Student: The target is a DUF5753 domain-containing protein from Nocardia: MATNAVDVREYPLLGGQTAYAVTRGTHTILVTPPSRISSPTHWEIWRLRSSCTLARARTAAEGIEHAHAILTR

The starting design is a 73-residue minibinder: ELKKYKAVQSDGDLTIELFIDDGKTVKIEIRNKESGKVSTYYYTFEEIFILRESPNELLVFIDNHPFYLELVR

A model of the two together, with the target as the first chain:
Amino acid sequence: MATNAVDVREYPLLGGQTAYAVTRGTHTILVTPPSRISSPTHWEIWRLRSSCTLARARTAAEGIEHAHAILTR
Amino acid sequence: ELKKYKAVQSDGDLTIELFIDDGKTVKIEIRNKESGKVSTYYYTFEEIFILRESPNELLVFIDNHPFYLELVR
Repeated sequence: MATNAVDVREYPLLGGQTAYAVTRGTHTILVTPPSRISSPTHWEIWRLRSSCTLARARTAAEGIEHAHAILTR
Repeated sequence: ELKKYKAVQSDGDLTIELFIDDGKTVKIEIRNKESGKVSTYYYTFEEIFILRESPNELLVFIDNHPFYLELVR
């Protein structure tokens, strides 16, 4: 079972915020900070190759937990 | 050299295309396939954050909002 580990990669964004890519195998979930374009008050969790929002979170850590749970279910 | 990328979009009938001319500007066109209406936006490279995921794939952040794009030939 050597390839089932969940990895978290950081993407430092312009303006000092950070997005996270949570990956298991070939599946990646993005955890993105609040944005006026989508969610100005909450972090959003969504699949890398999709515009479908999977969940919202108050913090990056909570968002990463959601992403981990999605990838491991 | 002018390159064209197209976003995978799951909401409604919107098509998002991104055009990059090396070292110059970035243009985004958002097209509603039902109405034919096109909205066009121009950005400098200082205004966007581009990650090359593979030779044919980009992840682009604008105002913390991610766009996943594939090269169009």

How does it sit?

Tutor: The structures and effects we discuss are a model's predictions, plausible but untested by experiment. The binder mainly uses strands 5 to 7. Its F49, L51, L59 and F61 cover target Y11, L13 and L14, while its segment from D63 to Y68 lies across target P33, I37, W46 and L48. Binder E57 forms a salt bridge with target R49.

Student: Round 1 makes N64->L and P66->M in the binder. What do those residues touch, and what happens?

Tutor: Loop residue N64 hydrogen-bonds to target Q17 and the P34 backbone, and P66, on strand 7, rests on target L30, T32 and W46. The variant is a poorer predicted binder, with no reliable placement. Losing both a polar anchor and proline's rigidity may be responsible.

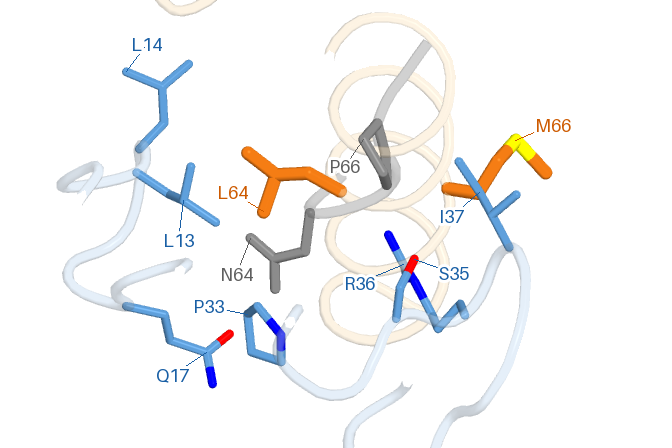
N64->L and P66->M overlaid on the earlier pose near target L13, Q17 and P33, with old side chains gray, new ones orange and target residues blue. Only one of the repeated predictions is pictured each time, with dashes for its possible hydrogen bonds; a bond that most other predictions lack is treated as absent in the text.

Student: Round 2 tries E53->F on strand 5, where the glutamate hydrogen-bonds to target Y11.

Tutor: Predicted binding is about the same, so the starting design remains the current lead. F53 leans on target L48 instead, perhaps trading one modest contact for another.

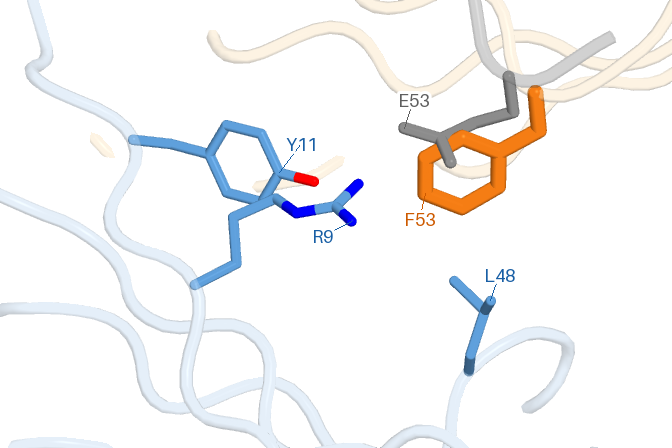
E53->F with target R9, Y11 and L48.

Student: Round 3 pairs E47->D, at a loop residue grazing target L14, with N64->Q, at that hydrogen-bonding asparagine.

Tutor: This gives a poorer predicted binder whose pose is uncertain. Glutamine keeps the amide but may be too long for the site, though E47->D could also contribute.

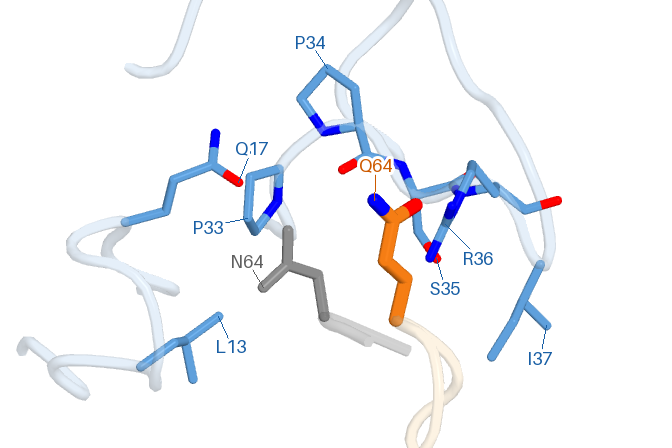
N64->Q overlaid on the earlier pose near target Q17, P33 and P34.

Student: What about round 4, F49->Q? That strand 5 ring lies against target L14.

Tutor: It is a better predicted binder and becomes the current lead. Q49 touches target L13 and L14 and hydrogen-bonds to the backbone of P12 and L14. A slimmer, flexible side chain probably fits this stretch more easily than a ring.

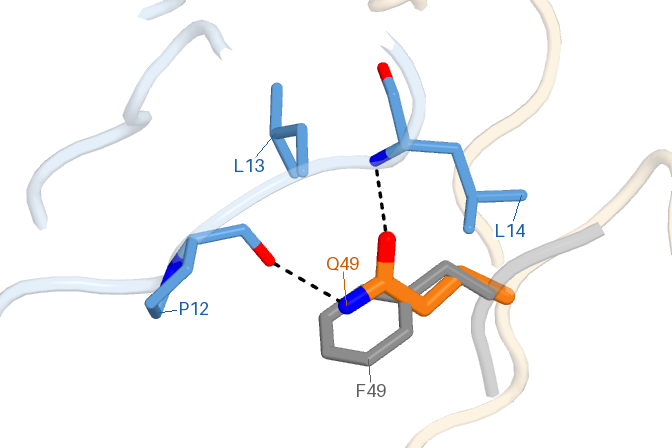
F49->Q with target P12, L13 and L14.

Student: Round 5 combines L59->I, F61->E and P66->G. On strand 6, L59 now brushes target L30 and L48, and F61 covers target L13 and A19. P66 sits as before.

Tutor: The result is a far poorer predicted binder, without a dependable pose. Putting a charge on a hydrophobic patch and loosening the backbone with glycine are both plausible causes.

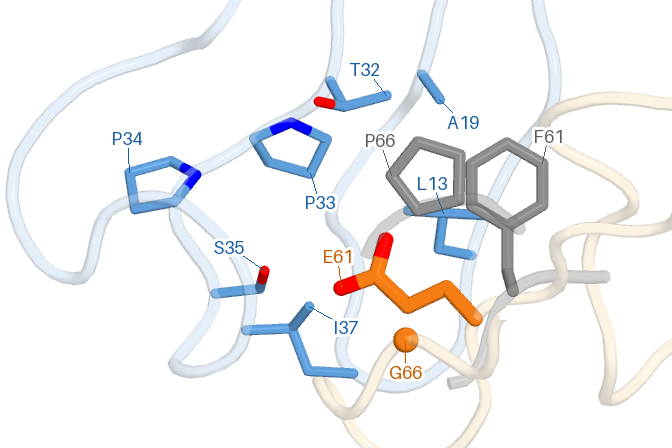
F61->E and P66->G with target L13, A19 and T32.

Student: Round 6 makes N64->V and P66->H, replacing the residues against target P33 and W46, respectively.

Tutor: Predicted binding is much poorer, and no placement is convincing. Valine lacks asparagine's hydrogen-bonding amide, and histidine may crowd proline's niche, but their effects cannot be separated.

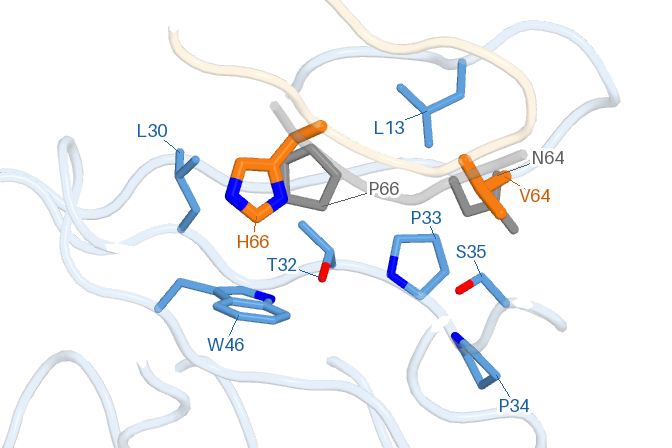
N64->V and P66->H with target L30, T32, P33 and W46.

Student: Round 7 brings S10->W, L59->K and D63->E. S10, on strand 1, skims target S51 and C52, and L59 skims target L30 and L48. Loop residue D63 meets target S35, R36 and I37.

Tutor: Predicted binding hardly changes, so none is kept. W10 touches target S51, and K59 hydrogen-bonds to the target backbone at L48 and S50. E63 preserves the hydrogen bond to S35 and salt bridge with R36. Packing lost at binder positions 63, 66 and 68 may offset the gains.

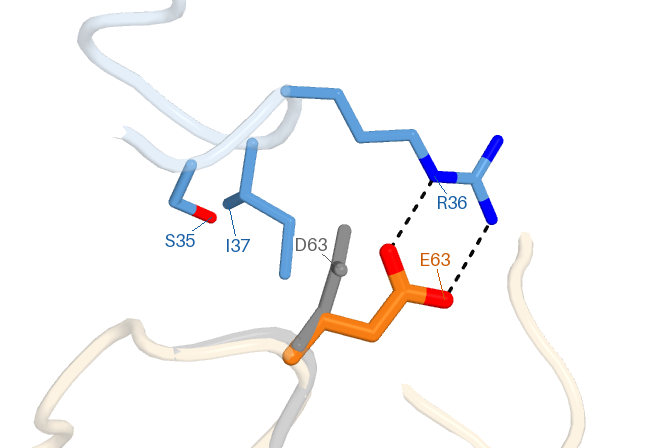
D63->E with target S35, R36 and I37.

Student: Round 8 is I28->V, on strand 3. The isoleucine has no consistent target contact.

Tutor: A better predicted binder results, and it is the new current lead. V28 touches target I37, binder Q9 meets target W46, and binder S10 pairs backbone to backbone with target S51 and T53. Trimming one carbon may let the sheet settle closer.

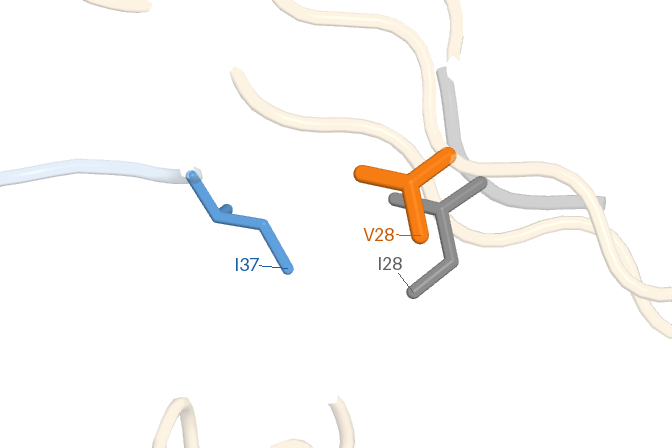
I28->V beside target I37, with the old binder overlaid on the new pose.

Student: Round 9 has L14->M, I30->A and Y43->Q, across strands 2 to 4. Binder L14 touches target S38, I30 and Y43 touch target I37, and Y43 hydrogen-bonds to target R36.

Tutor: That makes a far poorer predicted binder. None of the replacements holds a lasting contact, and strand 1 loses its backbone pairing. The packing around target I37 probably helps position the whole sheet.

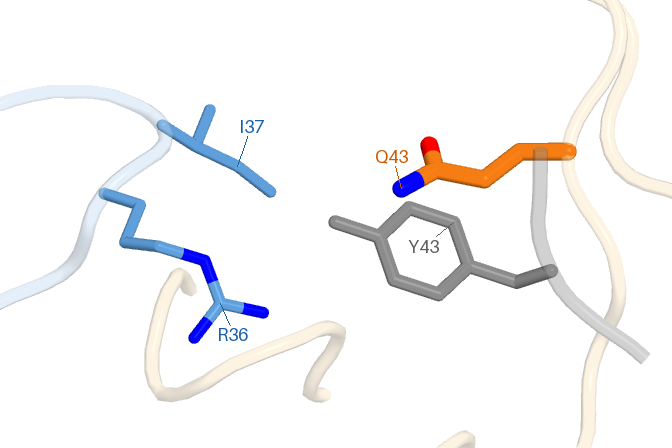
Y43->Q with target R36 and I37.

Student: In round 10, S10->Q changes the residue paired with target S51 and T53, and Y41->R changes a strand 4 ring lying on target R36.

Tutor: Expected binding is far poorer, with the pose unresolved. An arginine facing R36 may be repelled. Position 10 has already accepted tryptophan, so Y41->R is the likelier cause, though it is not isolated.

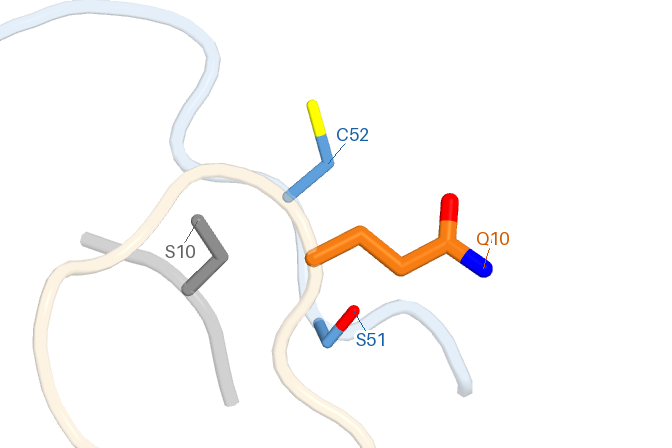
S10->Q with target S51 and C52.

Student: Round 11 makes D11->S, D22->V and K33->L. On strand 1, D11 bonds with target T53 and R56 but sits near negatively charged E44. The other two are loop residues without stable target contacts.

Tutor: This is a better predicted binder, and all three carry forward. S11 hydrogen-bonds to target E44, T53 and R56, although binder N64 loses its bond to Q17. Relief of charge repulsion is a reasonable explanation. V22 and L33 stay off the interface, but could act indirectly.

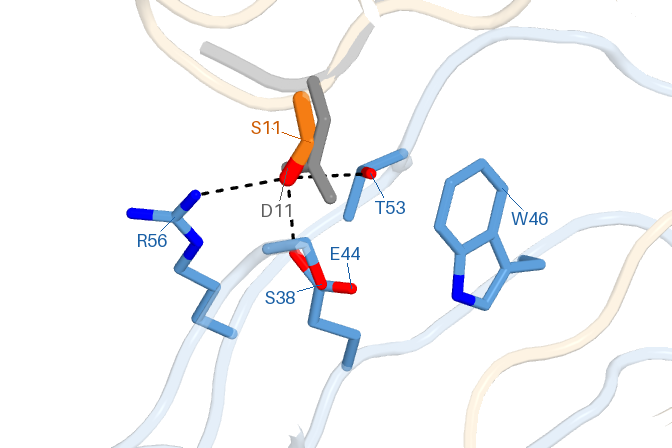
D11->S with target E44, T53 and R56.

Student: Round 12 tries L51->F, L59->R and F67->Y. L51 rests on target Y11 and L59 on target L30 and L48, while F67 has no regular partner.

Tutor: It comes out a much poorer predicted binder that cannot be placed with confidence. F51 might crowd target Y11, or R59 might be repelled by target R49, though the earlier tolerance of lysine argues against charge alone.

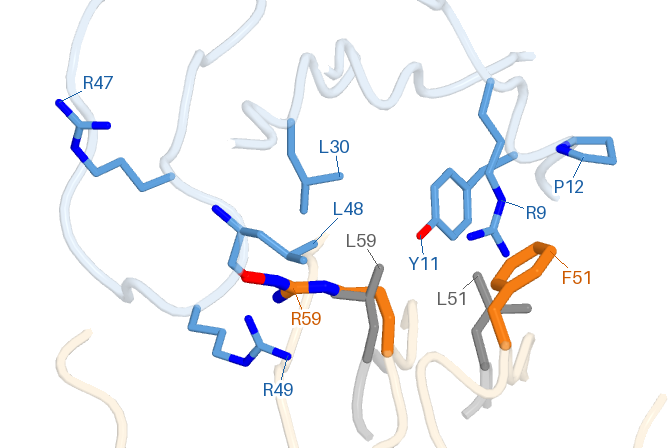
L59->R and L51->F with target Y11, L30, L48 and R49.

Student: Round 13 introduces S10->R, Y68->F and L69->A. S10 still pairs with the target backbone. On strand 7, Y68 touches target R49, and L69 makes no lasting contact.

Tutor: Together they yield a better predicted binder, now the current lead. R10 keeps the pairing and adds target C52. F68 nestles among target L30, W46, L48, R49 and S50, perhaps because a ring without a hydroxyl suits that largely hydrophobic site. A69 remains unengaged, and binder R52 now lies near target R49.

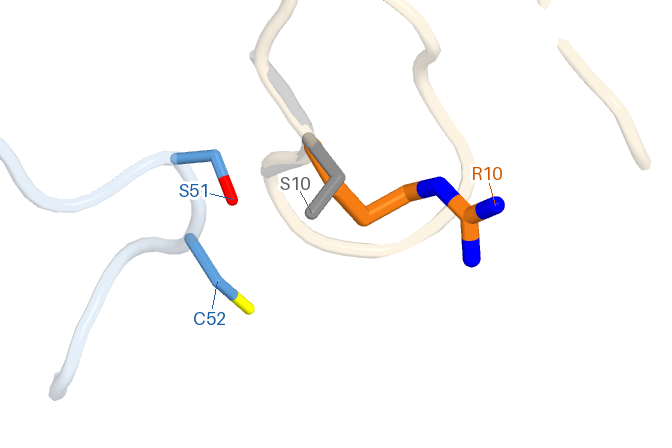
S10->R with target S51 and C52.

Student: Round 14 changes that strand 5 arginine, R52->E, along with L59->M, where leucine only grazes target L30 and L48.

Tutor: Predicted binding is better, and both are kept. E52 forms a salt bridge with target R49, while M59 lies against L48 and R49. Binder Q49, I50 and F61 also gain contacts with target Y11. Turning repulsion into attraction probably helps, as may methionine's reach.

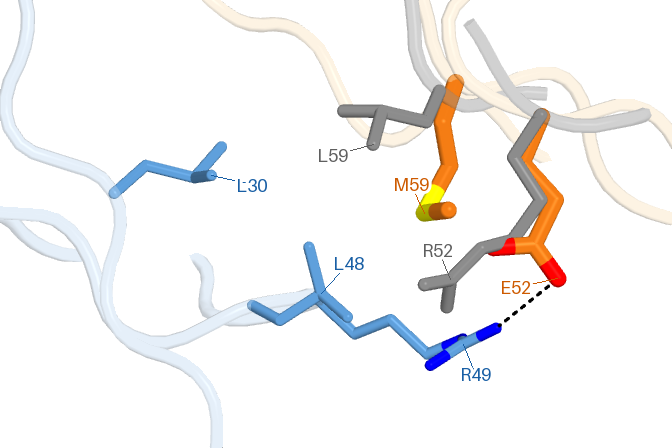
L59->M and R52->E with target L30, L48 and R49.

Student: Round 15 combines Y41->M, I50->V and D63->R. Y41 lies on target R36, D63 forms a salt bridge with it, and the I50 backbone hydrogen-bonds to target Y11.

Tutor: The variant is a far poorer predicted binder, lacking a trustworthy pose. Reversing the charge beside R36 is a likely cause, possibly compounded by losing the tyrosine ring.

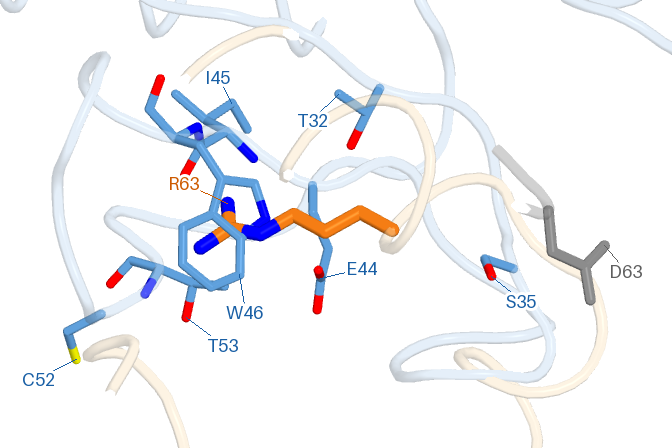
D63->R overlaid on the earlier pose, with target T32, S35, E44 and W46.

Student: Round 16 is Q49->L. The glutamine touches target Y11, L13 and L14 and hydrogen-bonds to the backbone there.

Tutor: The two are about level in predicted binding, so Q49 stays. Leucine keeps the packing without the hydrogen bonds, suggesting that glutamine's advantage over phenylalanine owes more to shape than to those bonds.

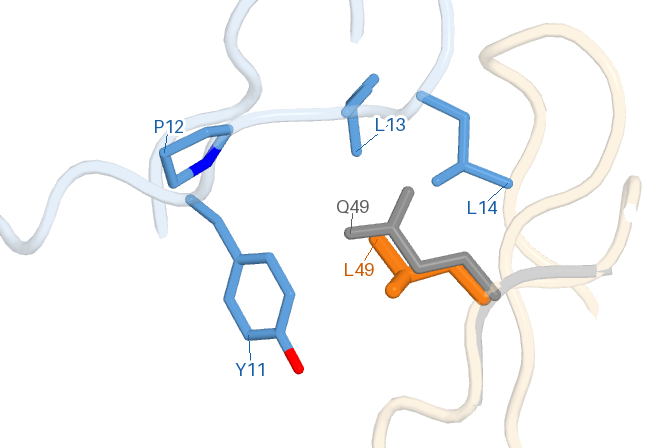
Q49->L with target Y11, P12, L13 and L14.

Student: And round 17, Q9->W? That strand 1 glutamine rests on target W46.

Tutor: It is a much poorer predicted binder. W9 touches target W46, S51, C52 and T53, but binder R10 loses C52, and binder Q49 and I50 lose Y11. The bulky ring may tilt the binder away from its other contacts.

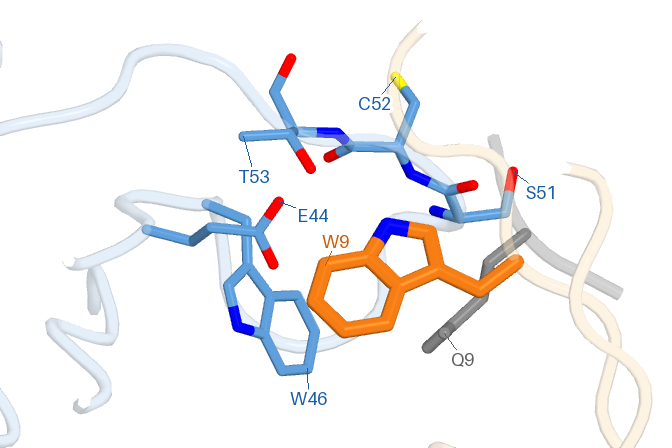
Q9->W with target W46, S51, C52 and T53.

Student: Which design is best overall?

Tutor: The one from round 14, a far better predicted binder than the start, with a confidently modelled interface: ELKKYKAVQRSGDLTIELFIDVGKTVKVEIRNLESGKVSTYYYTFEEIQILEESPNELMVFIDNHPFFAELVR

It carries S10->R, D11->S, D22->V, I28->V, K33->L, F49->Q, R52->E, L59->M, Y68->F and L69->A.

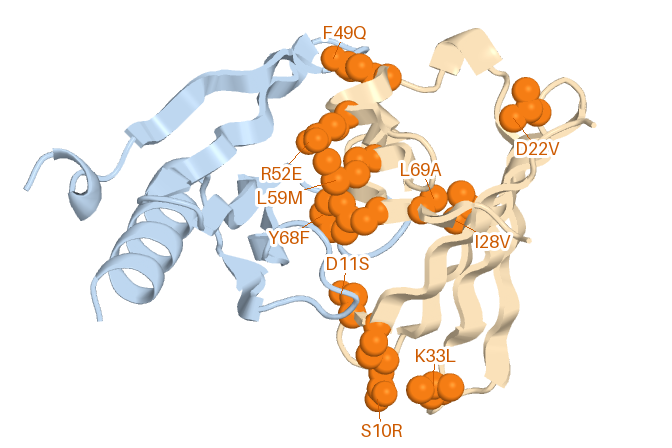
The final complex, with the target pale blue, the binder pale orange and side chains that differ from the start as orange spheres.

Student: So what does this target want from a binder?

Tutor: The predictions favor a hydrophobic centre, with binder L51, M59, F61, P66 and F68 covering target Y11, L13, L30, W46 and L48. Beside it, they favor asparagine at 64 and either glutamine or leucine at 49. Binder V28 and I30 supply aliphatic packing for target I37. Strand 1 pairs with the target through the backbone at position 10, with glutamine preferred to tryptophan at 9 and a small, neutral hydrogen-bonding residue at 11.

They also favor acidic partners for the target's arginines: binder E52 and E57 for R49, and aspartate or glutamate at 63 for R36, with binder Y41 alongside.

They disfavor positive charge near target R36, charge at binder position 61, stripping the packing around target I37, and replacing binder N64 or P66. Those warnings all come from combined mutations, so each is less certain individually.